# Designing a minibinder against a Pedobacter single-stranded DNA-binding protein

Target, single-stranded DNA-binding protein from Pedobacter: MKNSKNSLQLVGFAGSDPKIFNLESGKRMAKLSIAVNDSYRDSEGKSKTHWFDLIFWNNKMSLVEDIVKKGTKFSIKGSLTTQTFTDKDQKTVTKTAIVVNHLEIVSPEQEEE

Starting binder: QSFRDEMFNVGAREGFSKKEMEEAYEMVRDALAEAEGEEDEEEKDEKEAAIMYFFLDYAEEIRKKNNQ

Predicted starting complex, target first:
Amino acid sequence: MKNSKNSLQLVGFAGSDPKIFNLESGKRMAKLSIAVNDSYRDSEGKSKTHWFDLIFWNNKMSLVEDIVKKGTKFSIKGSLTTQTFTDKDQKTVTKTAIVVNHLEIVSPEQEEE
Amino acid sequence: QSFRDEMFNVGAREGFSKKEMEEAYEMVRDALAEAEGEEDEEEKDEKEAAIMYFFLDYAEEIRKKNNQ
Repeated sequence: MKNSKNSLQLVGFAGSDPKIFNLESGKRMAKLSIAVNDSYRDSEGKSKTHWFDLIFWNNKMSLVEDIVKKGTKFSIKGSLTTQTFTDKDQKTVTKTAIVVNHLEIVSPEQEEE
Repeated sequence: QSFRDEMFNVGAREGFSKKEMEEAYEMVRDALAEAEGEEDEEEKDEKEAAIMYFFLDYAEEIRKKNNQ
């Protein structure tokens, strides 16, 4: 996405194979989690892993389909989206996800320069 | 075929009951109405992607409650 106000980049590993949803209209969605390891280590020497949910929609399916598998290291660029829902008790719930617009495979040793 | 119909077709393929999907749909109904009013096709696509994702996510929460 070319939105300079809402842009992010993550590098990490695929937590699973992408899950694909095909719509009758021909629209498609992929859902995938990315595991991003902190470089910071806590007082016990452990690094924290952050898990983020990624959404690939329609023409962006070509970025991930048959390219990313569980354990693949990759980078993405995308944008945050939030949606506010009202439940049956009139309470507001806000959820956040990442819509991906760019993906590159990252070789663990060779392509990180 | 409306985007609601698409959401229910996907949900059915994922094994959600009609009741679960109806409850999940009510959670995203207002967001879908907002997306339908969006004139920018790129913004509309992003909203629809999010709506489909959150619809399925909420349907899964409802299924988990029904299973305890």

All structures and binding effects described here are computed; none has been measured.

## Helix 1 and the target's K19–S25 stretch

Design 1 makes Q1R+E6K+E14K+E46Q. The binder's Q1, at the chain's start, grazes target E24. In helix 1, E6 lies against target L23, E24 and S25 and hydrogen-bonds to the backbone there, while E14 forms a salt bridge with target K19 and touches F21. E46, in helix 3, brushes target S79 and V99.

Built into the starting binder, these changes are predicted to loosen binding greatly. The variant cannot be placed reliably on the target, and the starting sequence stays. Lysines at 6 and 14 plausibly give up backbone hydrogen bonds and repel target K19, but no single change can be blamed.

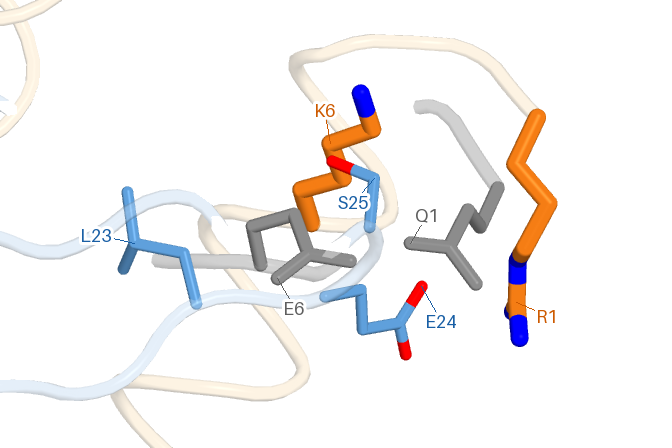
E6K and Q1R near target L23, E24 and S25, with old side chains in gray, new ones in orange and target residues in blue. In every panel, a dashed line is a polar contact in that particular model; the text follows the consensus of the predictions, so the two can differ.

Design 2 makes V10L in helix 1, where the valine rests on target F21 and L23. Modelled binding rises, and this becomes the best design so far.

Leucine still rests on F21, though no longer on L23. Elsewhere, the binder's M27 backbone and Y58 meet target Q83, while its V28 and F54 leave target F85. The longer hydrophobic side chain may seat the helix better, but the local contacts alone do not explain the gain.

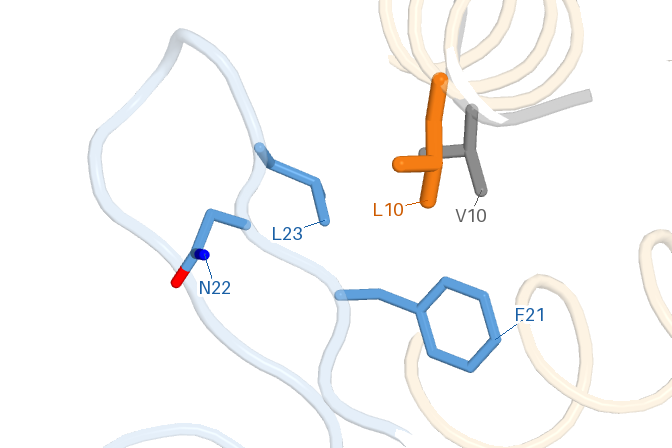
V10L beside target F21, N22 and L23.

## Helices 2 and 3 against the target's strands

Design 3 makes E6D+M27L+E46F+I51T. The binder's E6 hydrogen-bonds to target S25, and M27, in helix 2, touches target F85 and bonds to Q83 through its backbone. In helix 3, E46 hydrogen-bonds to target S79 and touches V99, while I51 has no lasting partner. With these changes, the binder is expected to bind more tightly, and all are carried forward.

D6 keeps the S25 bonds and adds one to the target's E24 backbone. L27 stays on F85, F46 spreads over target S79, T81 and V99, and T51 remains out of contact. A short carboxylate at the loop and a broad ring on the strands are both plausible gains, though their shares cannot be separated.

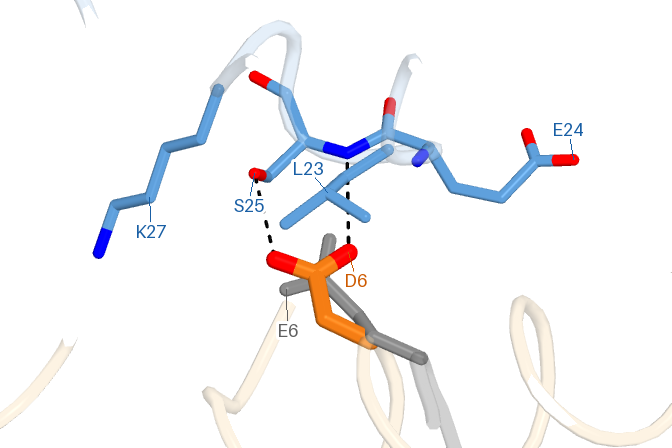
E6D beside target L23, E24, S25 and K27.

Design 4 makes E22D+A49I+D57T+Y58D. The binder's E22, in helix 2, has no regular target contact. In helix 3, A49 sits against target W57 and V99, D57 pairs with target K95, and Y58 covers F85 and K95. The calculations indicate that this set strongly disfavors complex formation, so it is dropped.

I49 touches target M29 and W57, while the binder's E48 and M52 come away from that tryptophan. T57 only grazes target K31, and D58 takes up a salt bridge with K95 but leaves F85. Crowding at W57 and the uncovered F85 are both possible causes.

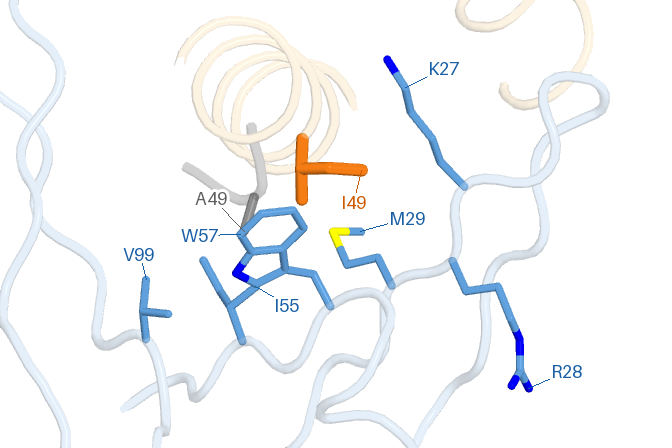
A49I among target K27, R28, M29, I55, W57 and V99.

Design 5 makes E42M+M52R+Y53I+L56E, all in helix 3. The binder's E42 skims target K2, M52 lies on target M29 and W57, and L56 on F21. Y53 contacts target K31, I55 and A97 and hydrogen-bonds to target D53. This variant is predicted to bind far less tightly than the best design so far and is set aside.

No dependable bound arrangement emerges. A likely explanation is that R52 and E56 put charges on hydrophobic surfaces, while I53 lacks tyrosine's ring and hydroxyl.

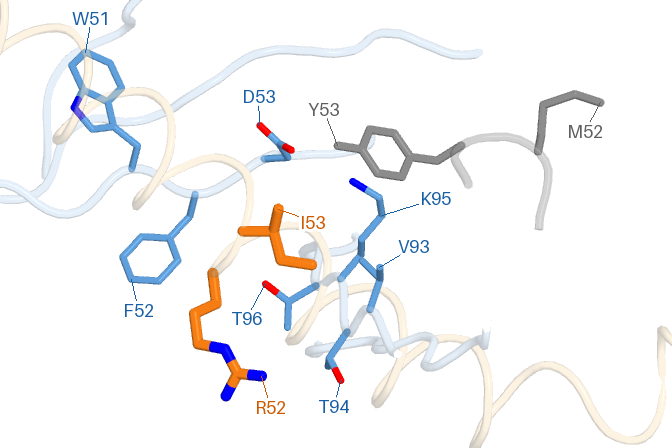
Y53I and M52R, with the variant laid onto the earlier design's pose, and target W51, F52, D53 and V93 through T96 drawn.

Design 6 makes N9S+F54N. The binder's N9, in helix 1, touches target E24. F54, in helix 3, lies across target T81, T82, Q83, K95 and T96. Introduced into the best design so far, the pair loosens predicted binding sharply and is not kept.

S9 hydrogen-bonds to E24. N54 hydrogen-bonds to Q83 and touches F85 and K95, but leaves the threonines. The new polar bonds apparently cannot replace the ring's coverage, although this pair does not isolate either change.

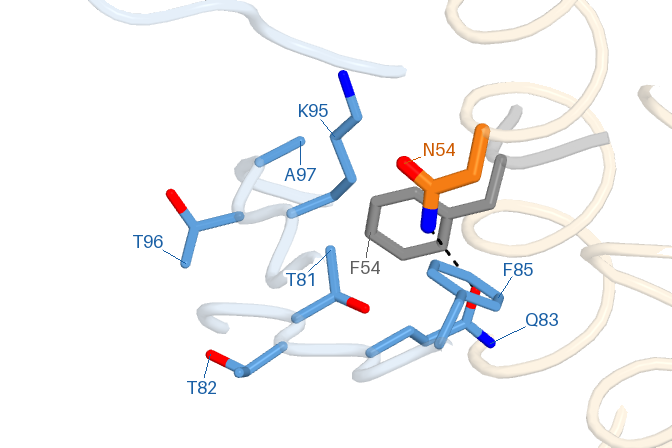
F54N facing target T81, T82, Q83, F85, K95, T96 and A97.

Design 7 makes A49F, replacing the small helix 3 side chain that sits against target W57 and V99. Binding drops steeply in the model, so alanine stays.

F49 touches W57 but not V99. In helix 1, the binder's F3 loses target W57, and D6 loses its bond to the E24 backbone. There seems to be little room at position 49, so a bulky group shifts neighboring contacts, which also fits A49I in design 4.

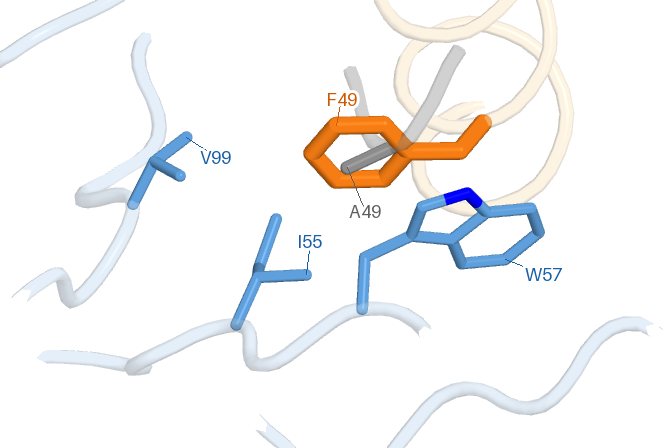
A49F next to target I55, W57 and V99.

## The target's E24–S25 loop and the face around F85

Design 8 makes D6Y+D40E+F54Q+Y58S. The binder's D6 hydrogen-bonds to target E24 and S25, and D40, in a loop, has no stable partner. F54 spans the target's T81–Q83 and K95–T96 segments, and Y58 covers F85 and K95. With these changes, the binder is expected to bind much less tightly, and none is retained.

The model finds no trustworthy placement. Losing the loop-binding carboxylate together with the aromatic rings on helix 3 probably weakens separate parts of the interface at once.

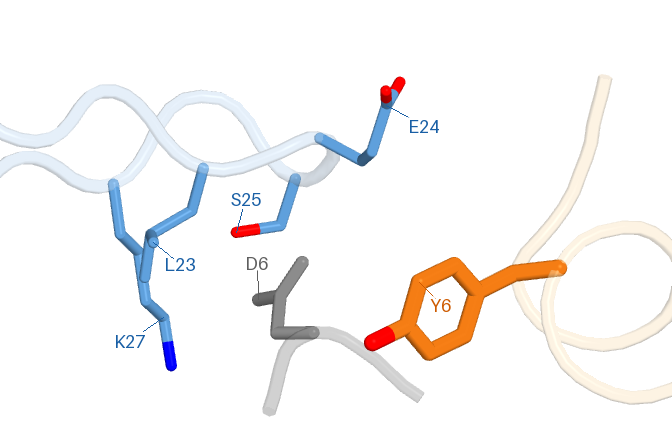
D6Y near target L23, E24, S25 and K27, with the variant laid onto the earlier design's pose.

Design 9 makes L27K+E48L+Y53D+F54L. The binder's L27 touches target F85, and E48 pairs with target K27 and touches W57. Y53 fills the site around target K31, D53, I55 and A97, and F54 lies between T81 and T96. By calculation, the combination strongly disfavors the complex and is discarded.

The binder's new K27 turns toward target T86 and D87, and L48 cannot keep the salt bridge. Its new D53 pairs with target K31 but loses A97, L54 covers less than phenylalanine did, and D57 switches from target K95 to K31. The new ion pairs seem a poor trade for the lost packing.

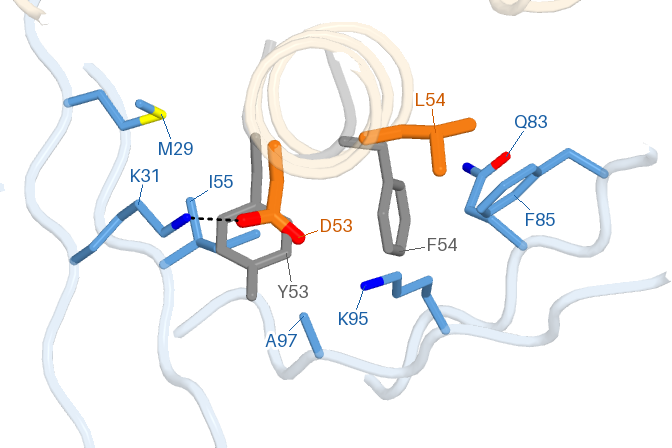
F54L and Y53D with target M29, K31, I55, Q83, F85, K95 and A97.

Design 10 makes F54N alone, replacing the ring that lies on target T81, T82, Q83, K95 and T96. This variant is predicted to bind far more weakly than the best design so far, so F54 remains.

As in design 6, asparagine hydrogen-bonds to Q83 and touches F85 and K95 while leaving the threonines. This change is therefore enough for a large predicted loss. The site appears to need a broad, flat side chain, consistent with the glutamine and leucine variants too.

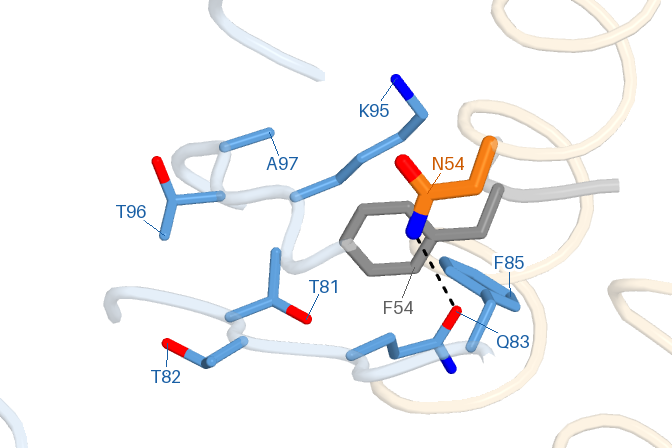
F54N against target T81, T82, Q83, F85, K95, T96 and A97.

Design 11 makes V28T in helix 2, where the valine has no persistent target contact. Placed in the best design so far, it roughly preserves predicted binding and is not adopted. Threonine makes no regular contact either, and its similar shape probably explains the indifference.

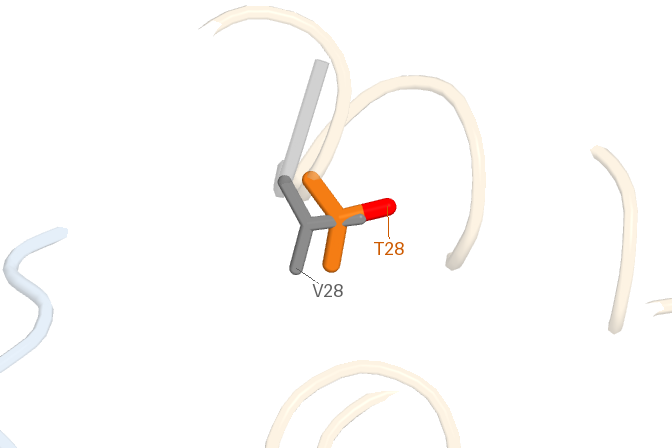
V28T, with no target residue close enough to be drawn.

## Around the target's K95 and F85

Design 12 makes Y58L+E61D in helix 3. The binder's Y58 lies on target F85 and K95, and E61 forms a salt bridge with K95. Modelled binding rises, making this the best design so far.

L58 and D61 keep the same partners. The binder's F54 now reaches target F85 while leaving T82, F46 reaches target L80, and F3 reaches target K27. The more compact side chains may let the helix settle better, though neither can be credited individually.

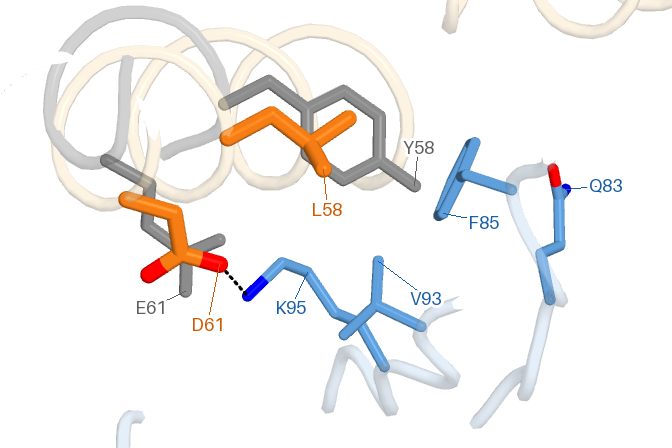
Y58L and E61D beside target Q83, F85, V93 and K95.

Design 13 makes A31M+D57S. The binder's A31, in helix 2, just reaches target Q83. D57 pairs with target K95 but also sits near the like charge of target D53. With both changes, the binder is expected to bind about as tightly, and the best design so far stands.

M31 lies on Q83 and F85, and S57 hydrogen-bonds to K95. The added packing brings no evident net benefit.

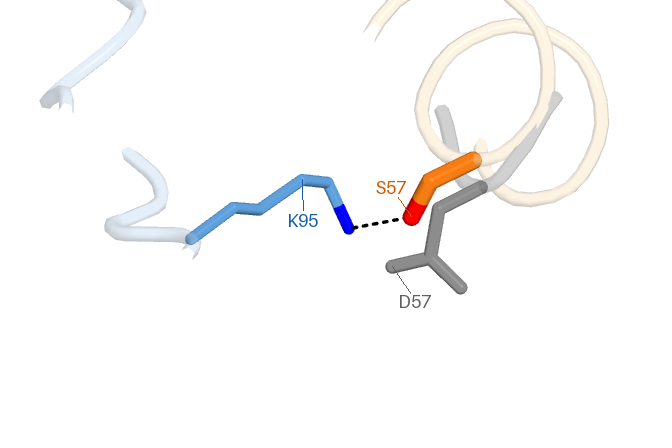
D57S beside target K95.

Design 14 makes D57S alone, at the aspartate lying between target K95 and D53. The calculations indicate that it is about neutral toward complex formation, and D57 is retained.

Serine trades the salt bridge for a hydrogen bond to K95 and removes the repulsion from target D53. These effects may cancel, especially as the binder's D61 still pairs with the lysine.

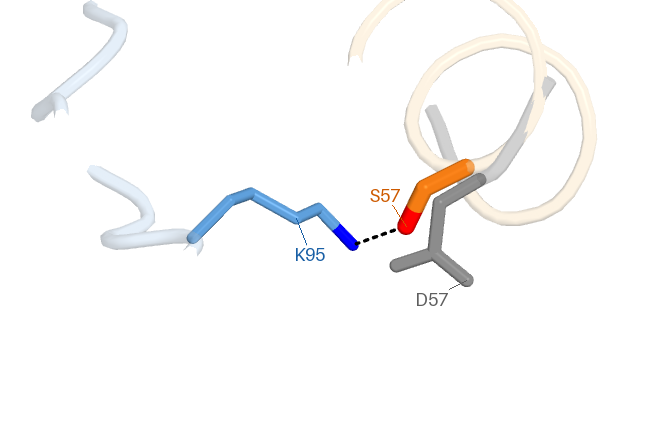
The single change D57S next to target K95.

Design 15 makes N9S+F54N, now alongside L58 and D61. The binder's N9 touches target E24, and F54 covers target T81, Q83, F85, K95, T96 and A97. The variant is predicted to bind much less tightly than the best design so far and is dropped.

Hydrogen bonds again form from S9 to E24 and from N54 to Q83, but position 54 loses T81, T96 and A97. Given design 10, the missing ring is the likely cause.

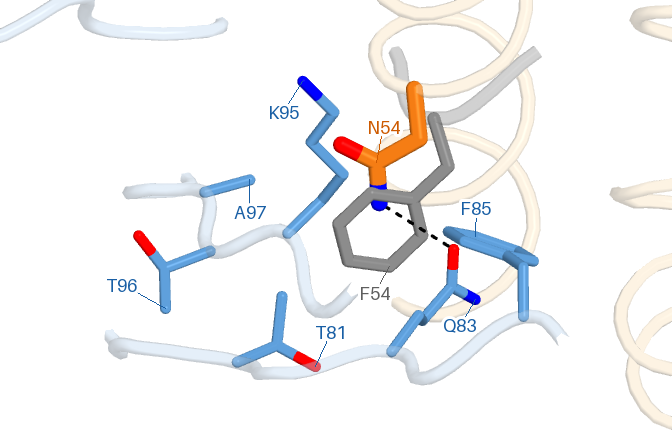
F54N opposite target T81, Q83, F85, K95, T96 and A97.

Design 16 makes L27V in helix 2, where leucine now touches both target F85 and D87. In the best design so far, this change greatly loosens predicted binding, so leucine stays.

Valine keeps F85 but loses D87, a small difference that hardly explains so large a drop. Its shorter reach and poorer helix-forming tendency, compared with both leucine and methionine, may contribute.

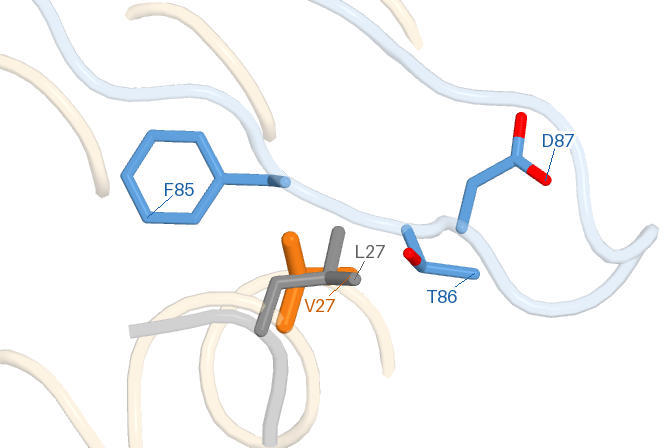
L27V beside target F85, T86 and D87.

Design 17 makes V28T+D57S. The binder's V28 skims target F85, and D57 pairs with target K95 near target D53. Binding holds about steady in the model, and the pair is not carried forward.

T28 also skims F85, and S57 hydrogen-bonds to K95. As when each was tried alone, these positions appear to tolerate the substitutions.

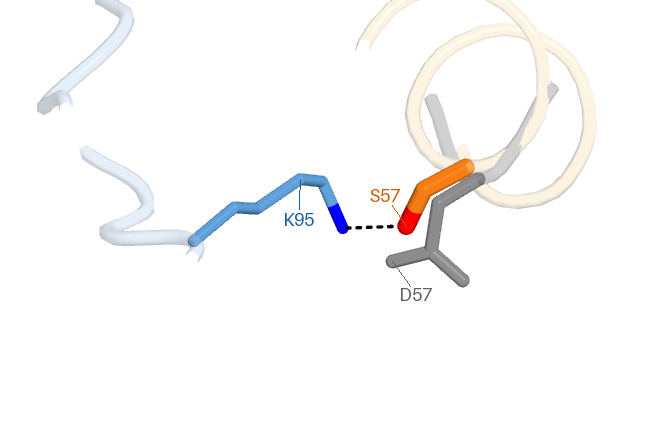
D57S, from the V28T+D57S variant, beside target K95.

## The whole interface

The best design overall is design 12, which carries E6D+V10L+M27L+E46F+I51T+Y58L+E61D. It is predicted to bind far better than the starting binder, with a confidently modelled interface.

Final binder: QSFRDDMFNLGAREGFSKKEMEEAYELVRDALAEAEGEEDEEEKDFKEAATMYFFLDLAEDIRKKNNQ

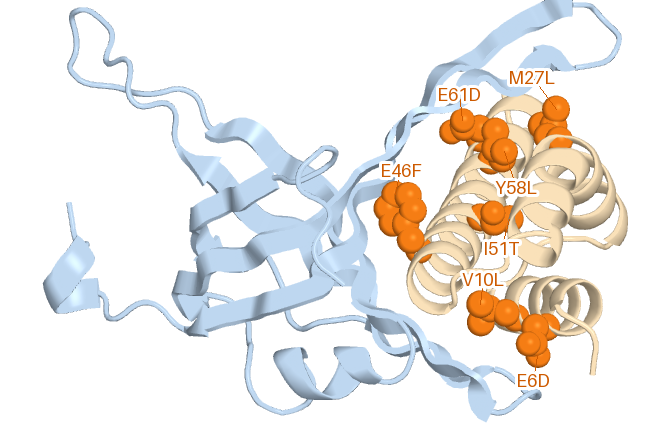
The whole final complex, with the target in pale blue, the binder in pale orange and side chains that differ from the start as orange spheres.

The predictions favor broad hydrophobic coverage of the target's strands by helix 3. Single changes give the clearest support for an aromatic ring at binder position 54, a small residue at 49 against target W57 and V99, and leucine over valine at both 10, on target F21, and 27, on target F85. Grouped changes suggest keeping F46 over target S79–T81, M52 on target M29 and W57, Y53 at target I55 and D53, L56 on target F21, and L58 on target F85.

Around this core, the favored design places acidic side chains at specific partners: D6 at the target's E24–S25 backbone, E14 at target K19, E48 at target K27 and D61 at target K95. Position 57 accepts serine and position 28 threonine. The predictions argue against adding bulk at 49, shortening 27 to valine or trading the ring at 54 for a hydrogen bond and, less directly, against reversing the acidic charges or putting charges on the hydrophobic face.